# Tuning a nanobody against a flatworm small nuclear ribonucleoprotein E

The nanobody covered a surface where a helix rich in aromatic residues lies beside a β-sheet and an acidic turn. That surface belongs to small nuclear ribonucleoprotein E from Platyhelminthes.

Target sequence: MIRRAFSHITRIDFHSVYRVYQSKARVQIWLYEQTNLRIEGIIIGFDEYMNLVLGDACERHMKSGAKRPLGRILLKGETITLVQAC

Starting nanobody: QVQLVESGGGLVQAGGSLRLSCAASGFTFSSYITGWYRQAPGKQRELVAAITGRSNTQYADFVEGRFTISRGNAKNTVYLQMNSLSVEDTAVYYCATSRFFGPADQWDYWGQGTQVTVSS

In silico complex, binder last:
Amino acid sequence: MIRRAFSHITRIDFHSVYRVYQSKARVQIWLYEQTNLRIEGIIIGFDEYMNLVLGDACERHMKSGAKRPLGRILLKGETITLVQAC
Amino acid sequence: QVQLVESGGGLVQAGGSLRLSCAASGFTFSSYITGWYRQAPGKQRELVAAITGRSNTQYADFVEGRFTISRGNAKNTVYLQMNSLSVEDTAVYYCATSRFFGPADQWDYWGQGTQVTVSS
């Protein structure tokens, strides 16, 4: 069961991302206007615009459950709807 | 050439206050995250506080409301106001900046440090 790491506030802020980063938790990231694909990974860096550097990242395809490894990626904050701890 | 220079350290009695300054040259803080780290003898360097270009702040849990990070009007100086100091706060305090917040070894620029010594 995936536990929520953030409040129900629609915008991720620096404090919330810092707490998830500090926890070292693997997260699942919900993308803006995308229901079939989520990104999973560990937050290893971030900036004030909530752009995230993710380590051990992957795509998770929601219909099939398939996982496609991505390695280390930069995910633009403007594309992120929600971050959940796994 | 980017330079960070810390100042304001010194000797202070327990319960006292100090204000640290970090002056930047060669860039402005507005696009970077600025942090204060500290390192006591025999310990690893640890984050104390951070401030973004938009003035969002974050503090380590051990700060417990005693310290305040702030930005100067000219945006090339960052301050750490330290109140209610105790002997456990004795350390070298470093200013650092980075495009991304992350582990200490990944920060882009570091100052040389300023010593803070708290006597009982």

All structures and binding outcomes here are predictions, with no experimental measurements behind them. Numbering is sequential along each chain, not by an antibody scheme.

Initially, CDR2 lay against target Phe14, His15, Tyr18, Glu48 and Tyr49, while CDR3 spanned the helix and the strand bearing Phe46. Every substitution was made in the template, meaning the best nanobody so far.

## Phe101His

Phe101 in CDR3 nestled among target Phe14, Tyr18, Tyr21 and Phe46, pairing its backbone with that of Phe46. With Phe101His, the modelled complex seemed far more loosely bound. No reliable pose emerged; histidine was probably too polar for this aromatic hollow.

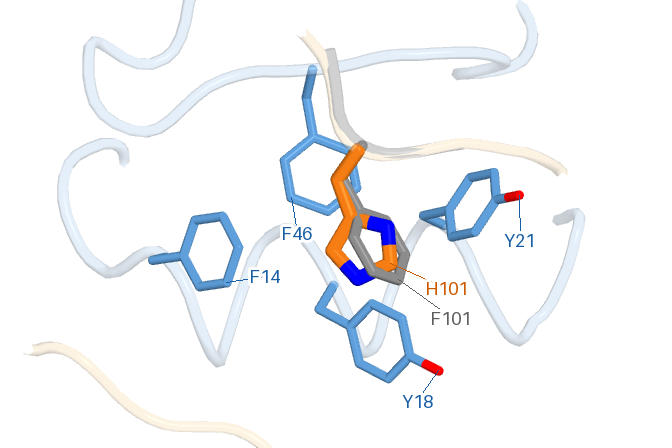
Phe101His beside target Phe14, Tyr18, Tyr21 and Phe46, with the old side chain gray, the new one orange and target residues blue. Only one of the repeated predictions is pictured each time, with dashes for its possible hydrogen bonds; a bond that most other predictions lack is treated as absent in the text.

## Asn56Phe + Phe100Val + Phe101Tyr

Asn56 in CDR2 grazed target Phe14, Phe100 rested on target Phe46, Asp47, Val53 and Leu74, and Phe101 filled the hollow. This variant was predicted to bind much less strongly. It could not be placed with confidence. Lost bulk at 100 or a buried hydroxyl at 101 might be responsible, but no substitution was isolated.

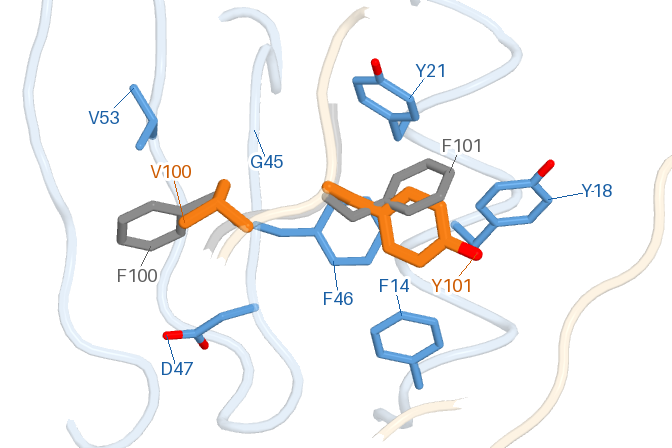
Phe101Tyr and Phe100Val near target Phe14, Tyr18, Phe46 and Val53.

## Gly102Gln + Pro103Glu

In CDR3, Gly102 skimmed target Tyr21 and Ile44, and Pro103 leaned on Tyr21. Carrying both substitutions, the nanobody was expected to bind far better than the template, and replaced it. Glu103 made side-chain and backbone hydrogen bonds with target Tyr21 and a salt bridge with Lys24, while Gln102 touched only lightly. Matching the patch's charged rim plausibly helped.

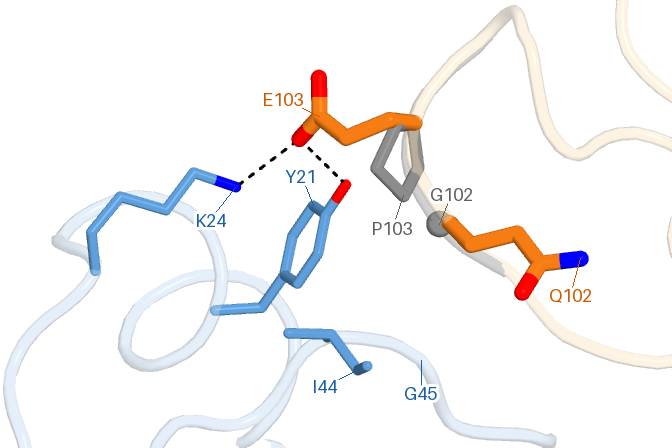
Pro103Glu and Gly102Gln with target Tyr21, Lys24, Ile44 and Gly45.

## Thr34Met + Asn56Arg + Phe101Ile

Thr34 in CDR1 had no persistent contact, Asn56 brushed target Phe14 and Glu48, and Phe101 occupied the hollow. With these substitutions, the computed complex seemed more tightly bound, and all three were carried forward.

Met34 stayed off the target, Arg56 lay against target Phe14, and Ile101 kept its predecessor's contacts except Tyr21. Nanobody Gln102 gained a backbone hydrogen bond with that tyrosine, Ile33 shifted from target Phe14 to Asp47, and Arg99 lost its salt bridge to Asp47. The hollow apparently accepted an aliphatic side chain, though the credit cannot be apportioned.

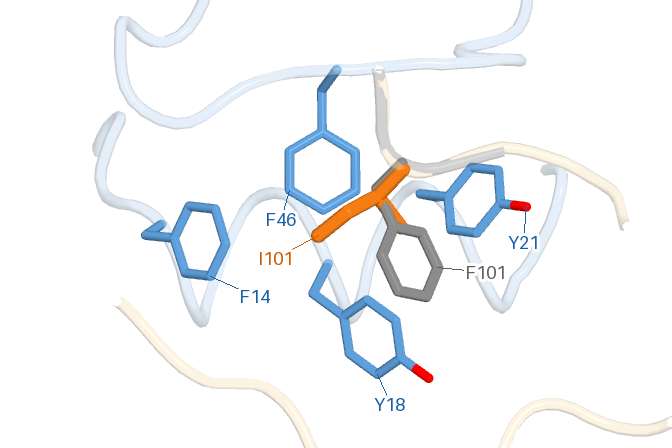
Phe101Ile among target Phe14, Tyr18, Tyr21 and Phe46.

## Ile33Leu + Arg99Phe + Gln102Tyr

Ile33 in CDR1 pressed on target Asp47, Arg99 in CDR3 just reached it, and Gln102 bonded to target Tyr21. The variant probably bound much less strongly, by the prediction. Leu33 met target Phe14 and Glu48, Phe99 remained marginal, and Tyr102 reached target Ile44, Val53 and Arg72. Nanobody Thr52 and Arg54 lost their hydrogen bonds to target Glu48, although Gly53 gained one, suggesting a costly shift of CDR2.

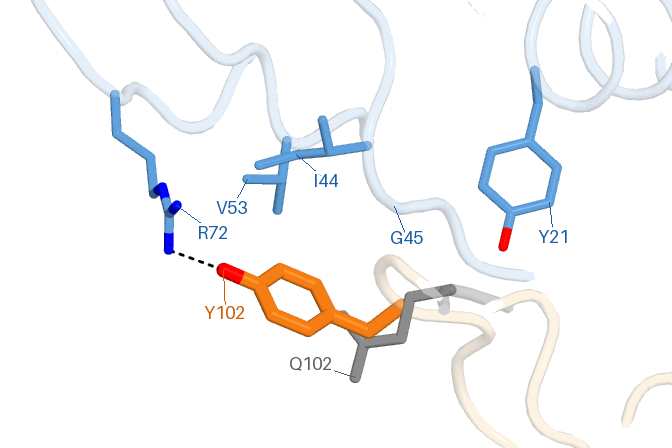
Gln102Tyr with target Tyr21, Ile44, Val53 and Arg72.

## Arg56Asn + Gln102Gly

These reversions removed Arg56 from target Phe14 and Gln102 from target Tyr21. Carrying them, the nanobody was computed to bind far worse than the template. It had no dependable pose; lost packing, a floppier CDR3 or both could account for that.

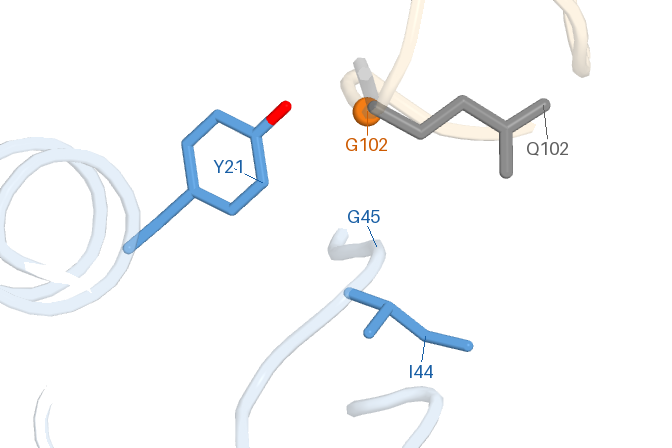
Gln102Gly beside target Tyr21, Ile44 and Gly45.

## Glu103Pro

Glu103 held target Tyr21 and Lys24. With Glu103Pro, the modelled complex seemed more loosely bound. Proline rested on Tyr21 without the hydrogen bonds or salt bridge, supporting a contribution from the glutamate's polar contacts.

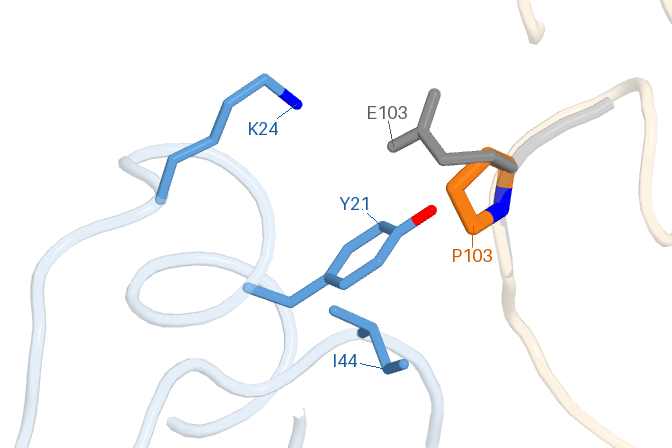
Glu103Pro near target Tyr21, Lys24 and Ile44.

## Thr52Glu + Arg99His

Thr52 in CDR2 touched target Phe14 and hydrogen-bonded to Glu48, while Arg99 grazed target Asp47. This variant was predicted to bind much less strongly. No convincing pose was found. A carboxylate beside the acidic turn would likely be repelled, although His99 may have shared the blame.

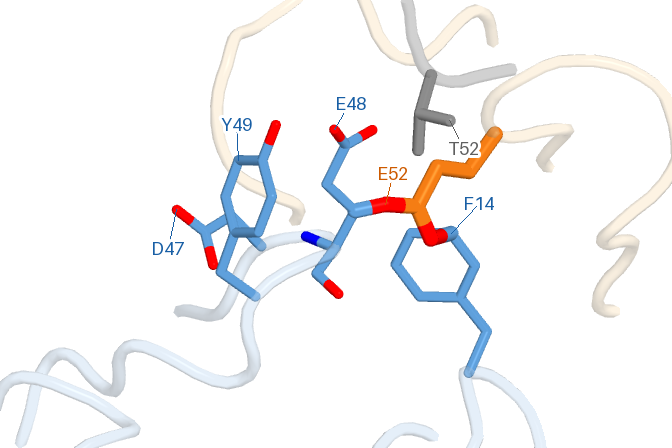
Thr52Glu with target Phe14, Asp47, Glu48 and Tyr49.

## Thr57Met

Thr57 in CDR2 lightly touched target Phe14 and His15. Carrying Thr57Met, the nanobody was expected to bind about like the template, which was retained. Methionine only brushed Phe14, so its extra bulk presumably went unused.

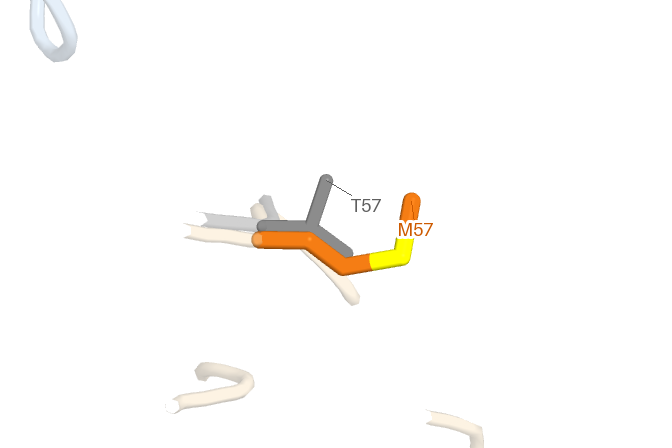
Thr57Met, with no target residue close enough to draw.

## Ile33Phe + Ile101Leu

Ile33 contacted target Asp47, and Ile101 sat against target Phe14, Tyr18 and Phe46. With this pair, the computed complex seemed far more loosely bound. Leu101 kept the backbone pairing but lost Phe14, which Phe33 now touched along with Asp47. The fit around Phe14 may have suffered, but polar contacts were gained elsewhere, and the size of the loss remains unexplained.

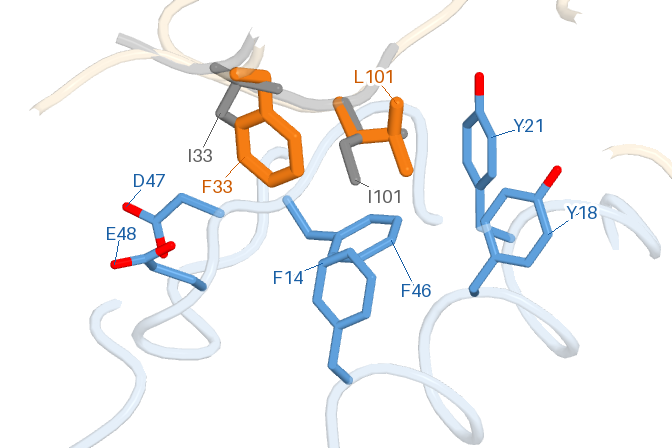
Ile101Leu and Ile33Phe near target Phe14, Tyr18, Phe46 and Asp47.

## Gln102Ile + Glu103Pro

Both old residues bonded to target Tyr21, and Glu103 also paired with target Lys24. The variant probably bound much less strongly, as modelled, and lacked a trustworthy pose. Since Glu103Pro alone cost less, isoleucine apparently added harm, perhaps because β-branching strained the loop.

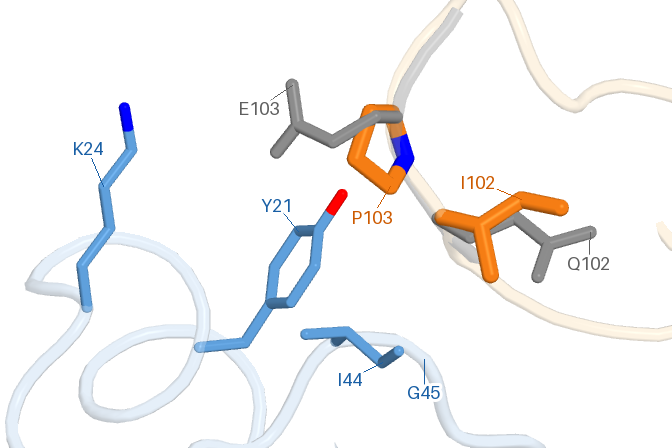
Glu103Pro and Gln102Ile with target Tyr21, Lys24, Ile44 and Gly45.

## Gln58Arg

Gln58 in CDR2 lay across target Phe14, His15 and Tyr18, hydrogen-bonding to His15. Carrying Gln58Arg, the nanobody was predicted to bind far worse than the template. Arg58 kept that bond and the Tyr18 contact but left Phe14, and nanobody Asp61 lost its salt bridge to target Arg19. A long cation may have been unwelcome on this aromatic, partly basic helix.

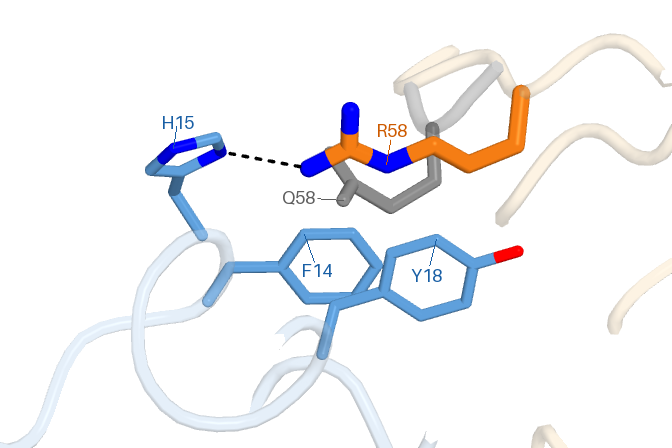
Gln58Arg against target Phe14, His15 and Tyr18.

## Arg54Tyr

Arg54 in CDR2 lay along target Glu48 and Tyr49, with a backbone hydrogen bond to Glu48. With Arg54Tyr, the modelled complex seemed more loosely bound. The contacts were unchanged and do not explain this; losing positive charge near the acidic turn might.

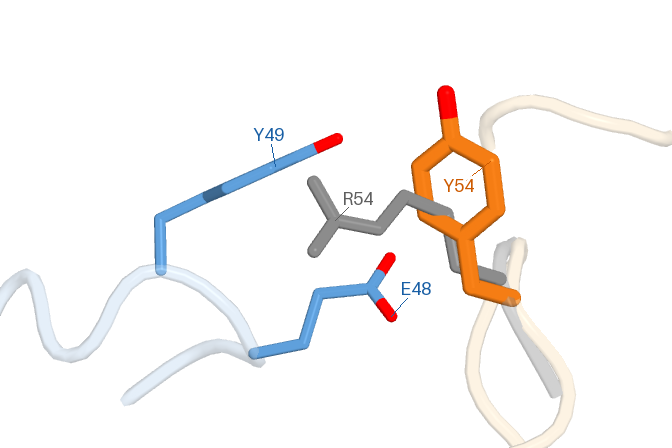
Arg54Tyr beside target Glu48 and Tyr49.

## Gln102Pro

Gln102 made a backbone hydrogen bond with target Tyr21. The Gln102Pro variant was expected to bind much less strongly. Its placement was uncertain; proline's restricted backbone probably distorted CDR3 between the anchoring residues Ile101 and Glu103.

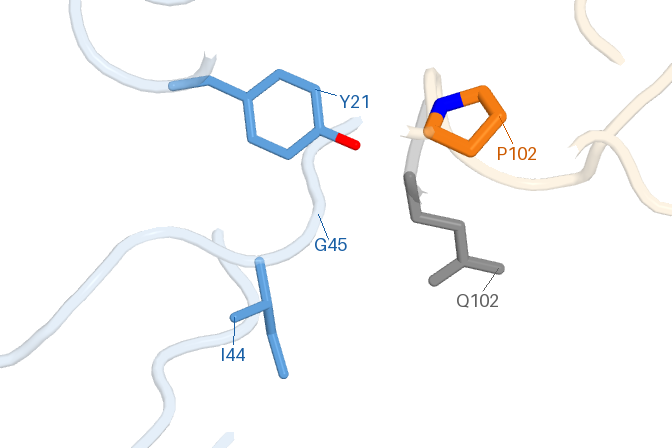
Gln102Pro near target Tyr21, Ile44 and Gly45.

## Gln58Ile

Gln58 still spanned target Phe14, His15 and Tyr18. Carrying Gln58Ile, the nanobody was computed to bind better than the template, and took its place. Ile58 gave up His15 and settled against target Phe14, Tyr18 and Phe46. Nanobody Ile101 lost its Phe14 contact, and Gln102 its bond to target Tyr21. Burying a compact hydrophobic group among the rings likely outweighed these losses.

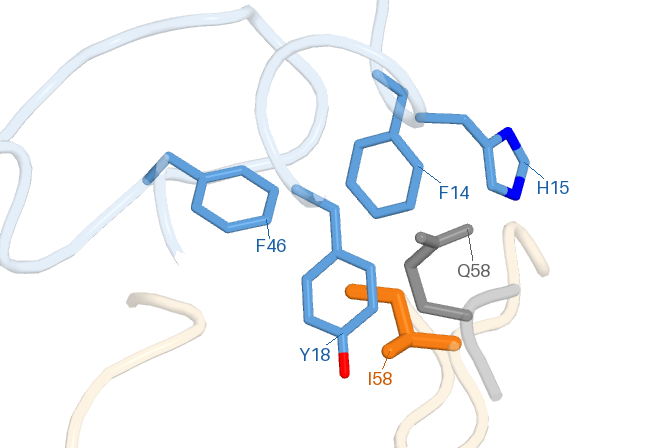
Gln58Ile with target Phe14, His15, Tyr18 and Phe46.

## Tyr59Ile

Tyr59 in CDR2 scarcely reached target Tyr18. With Tyr59Ile, the predicted complex seemed about as tightly bound, and the template stood. Ile59 made no lasting contact, consistent with a peripheral position. Contacts from nanobody Ile58 to target Phe46 and from Phe100 to target Gly45 lapsed without evident cost.

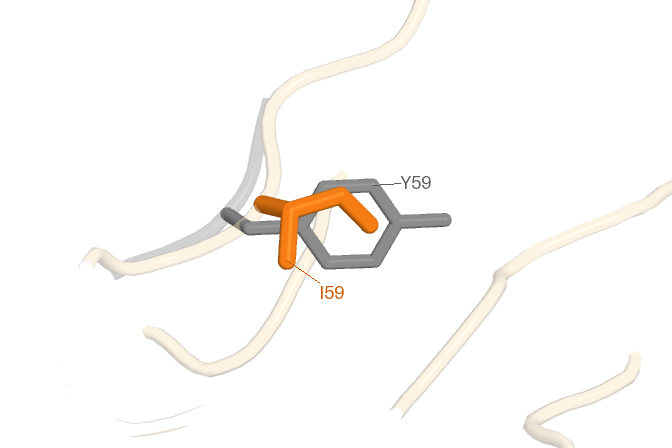
Tyr59Ile, with no target residue near enough to show.

## The resulting nanobody

The best design carried Thr34Met + Asn56Arg + Gln58Ile + Phe101Ile + Gly102Gln + Pro103Glu. Its interface was confidently modelled, and it was predicted to bind far better than the start.

Final sequence: QVQLVESGGGLVQAGGSLRLSCAASGFTFSSYIMGWYRQAPGKQRELVAAITGRSRTIYADFVEGRFTISRGNAKNTVYLQMNSLSVEDTAVYYCATSRFIQEADQWDYWGQGTQVTVSS

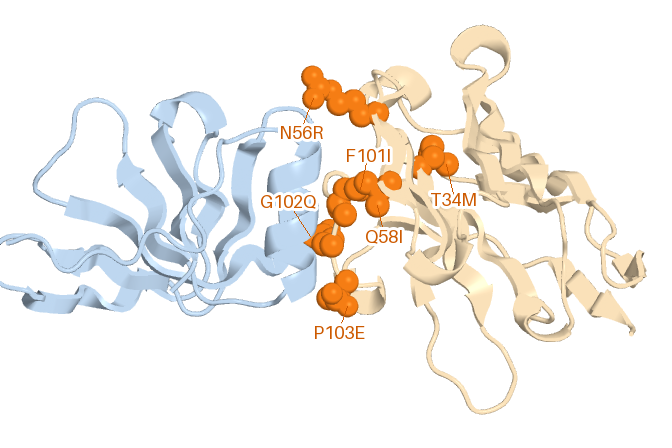
The whole final complex, with the target pale blue, the nanobody pale orange and side chains differing from the start as orange spheres.

## What this target wants

The predictions favored a hydrophobic center: Phe100 over target Phe46, Val53 and Leu74, isoleucine at 58 among the aromatic rings, and a nonpolar residue at 101 pairing its backbone with target Phe46. Isoleucine and phenylalanine both served there.

Around this center they favored complementary polar groups: Glu103 facing target Tyr21 and Lys24, and a small, neutral Thr52 and positive Arg54 beside target Glu48. Arg56, on target Phe14, and Gln102 accompanied gains, though neither was introduced alone. Every variant replacing Gln102 fared badly, perhaps through loop shape. Nanobody positions 57 and 59 each tolerated the one substitution tried.

The predictions argued against histidine at 101, arginine at 58, tyrosine at 54 and proline at 102 or 103. Glutamate at 52, valine at 100, leucine or tyrosine at 101 and replacements of Ile33 were also suspect, but were tested only in combinations.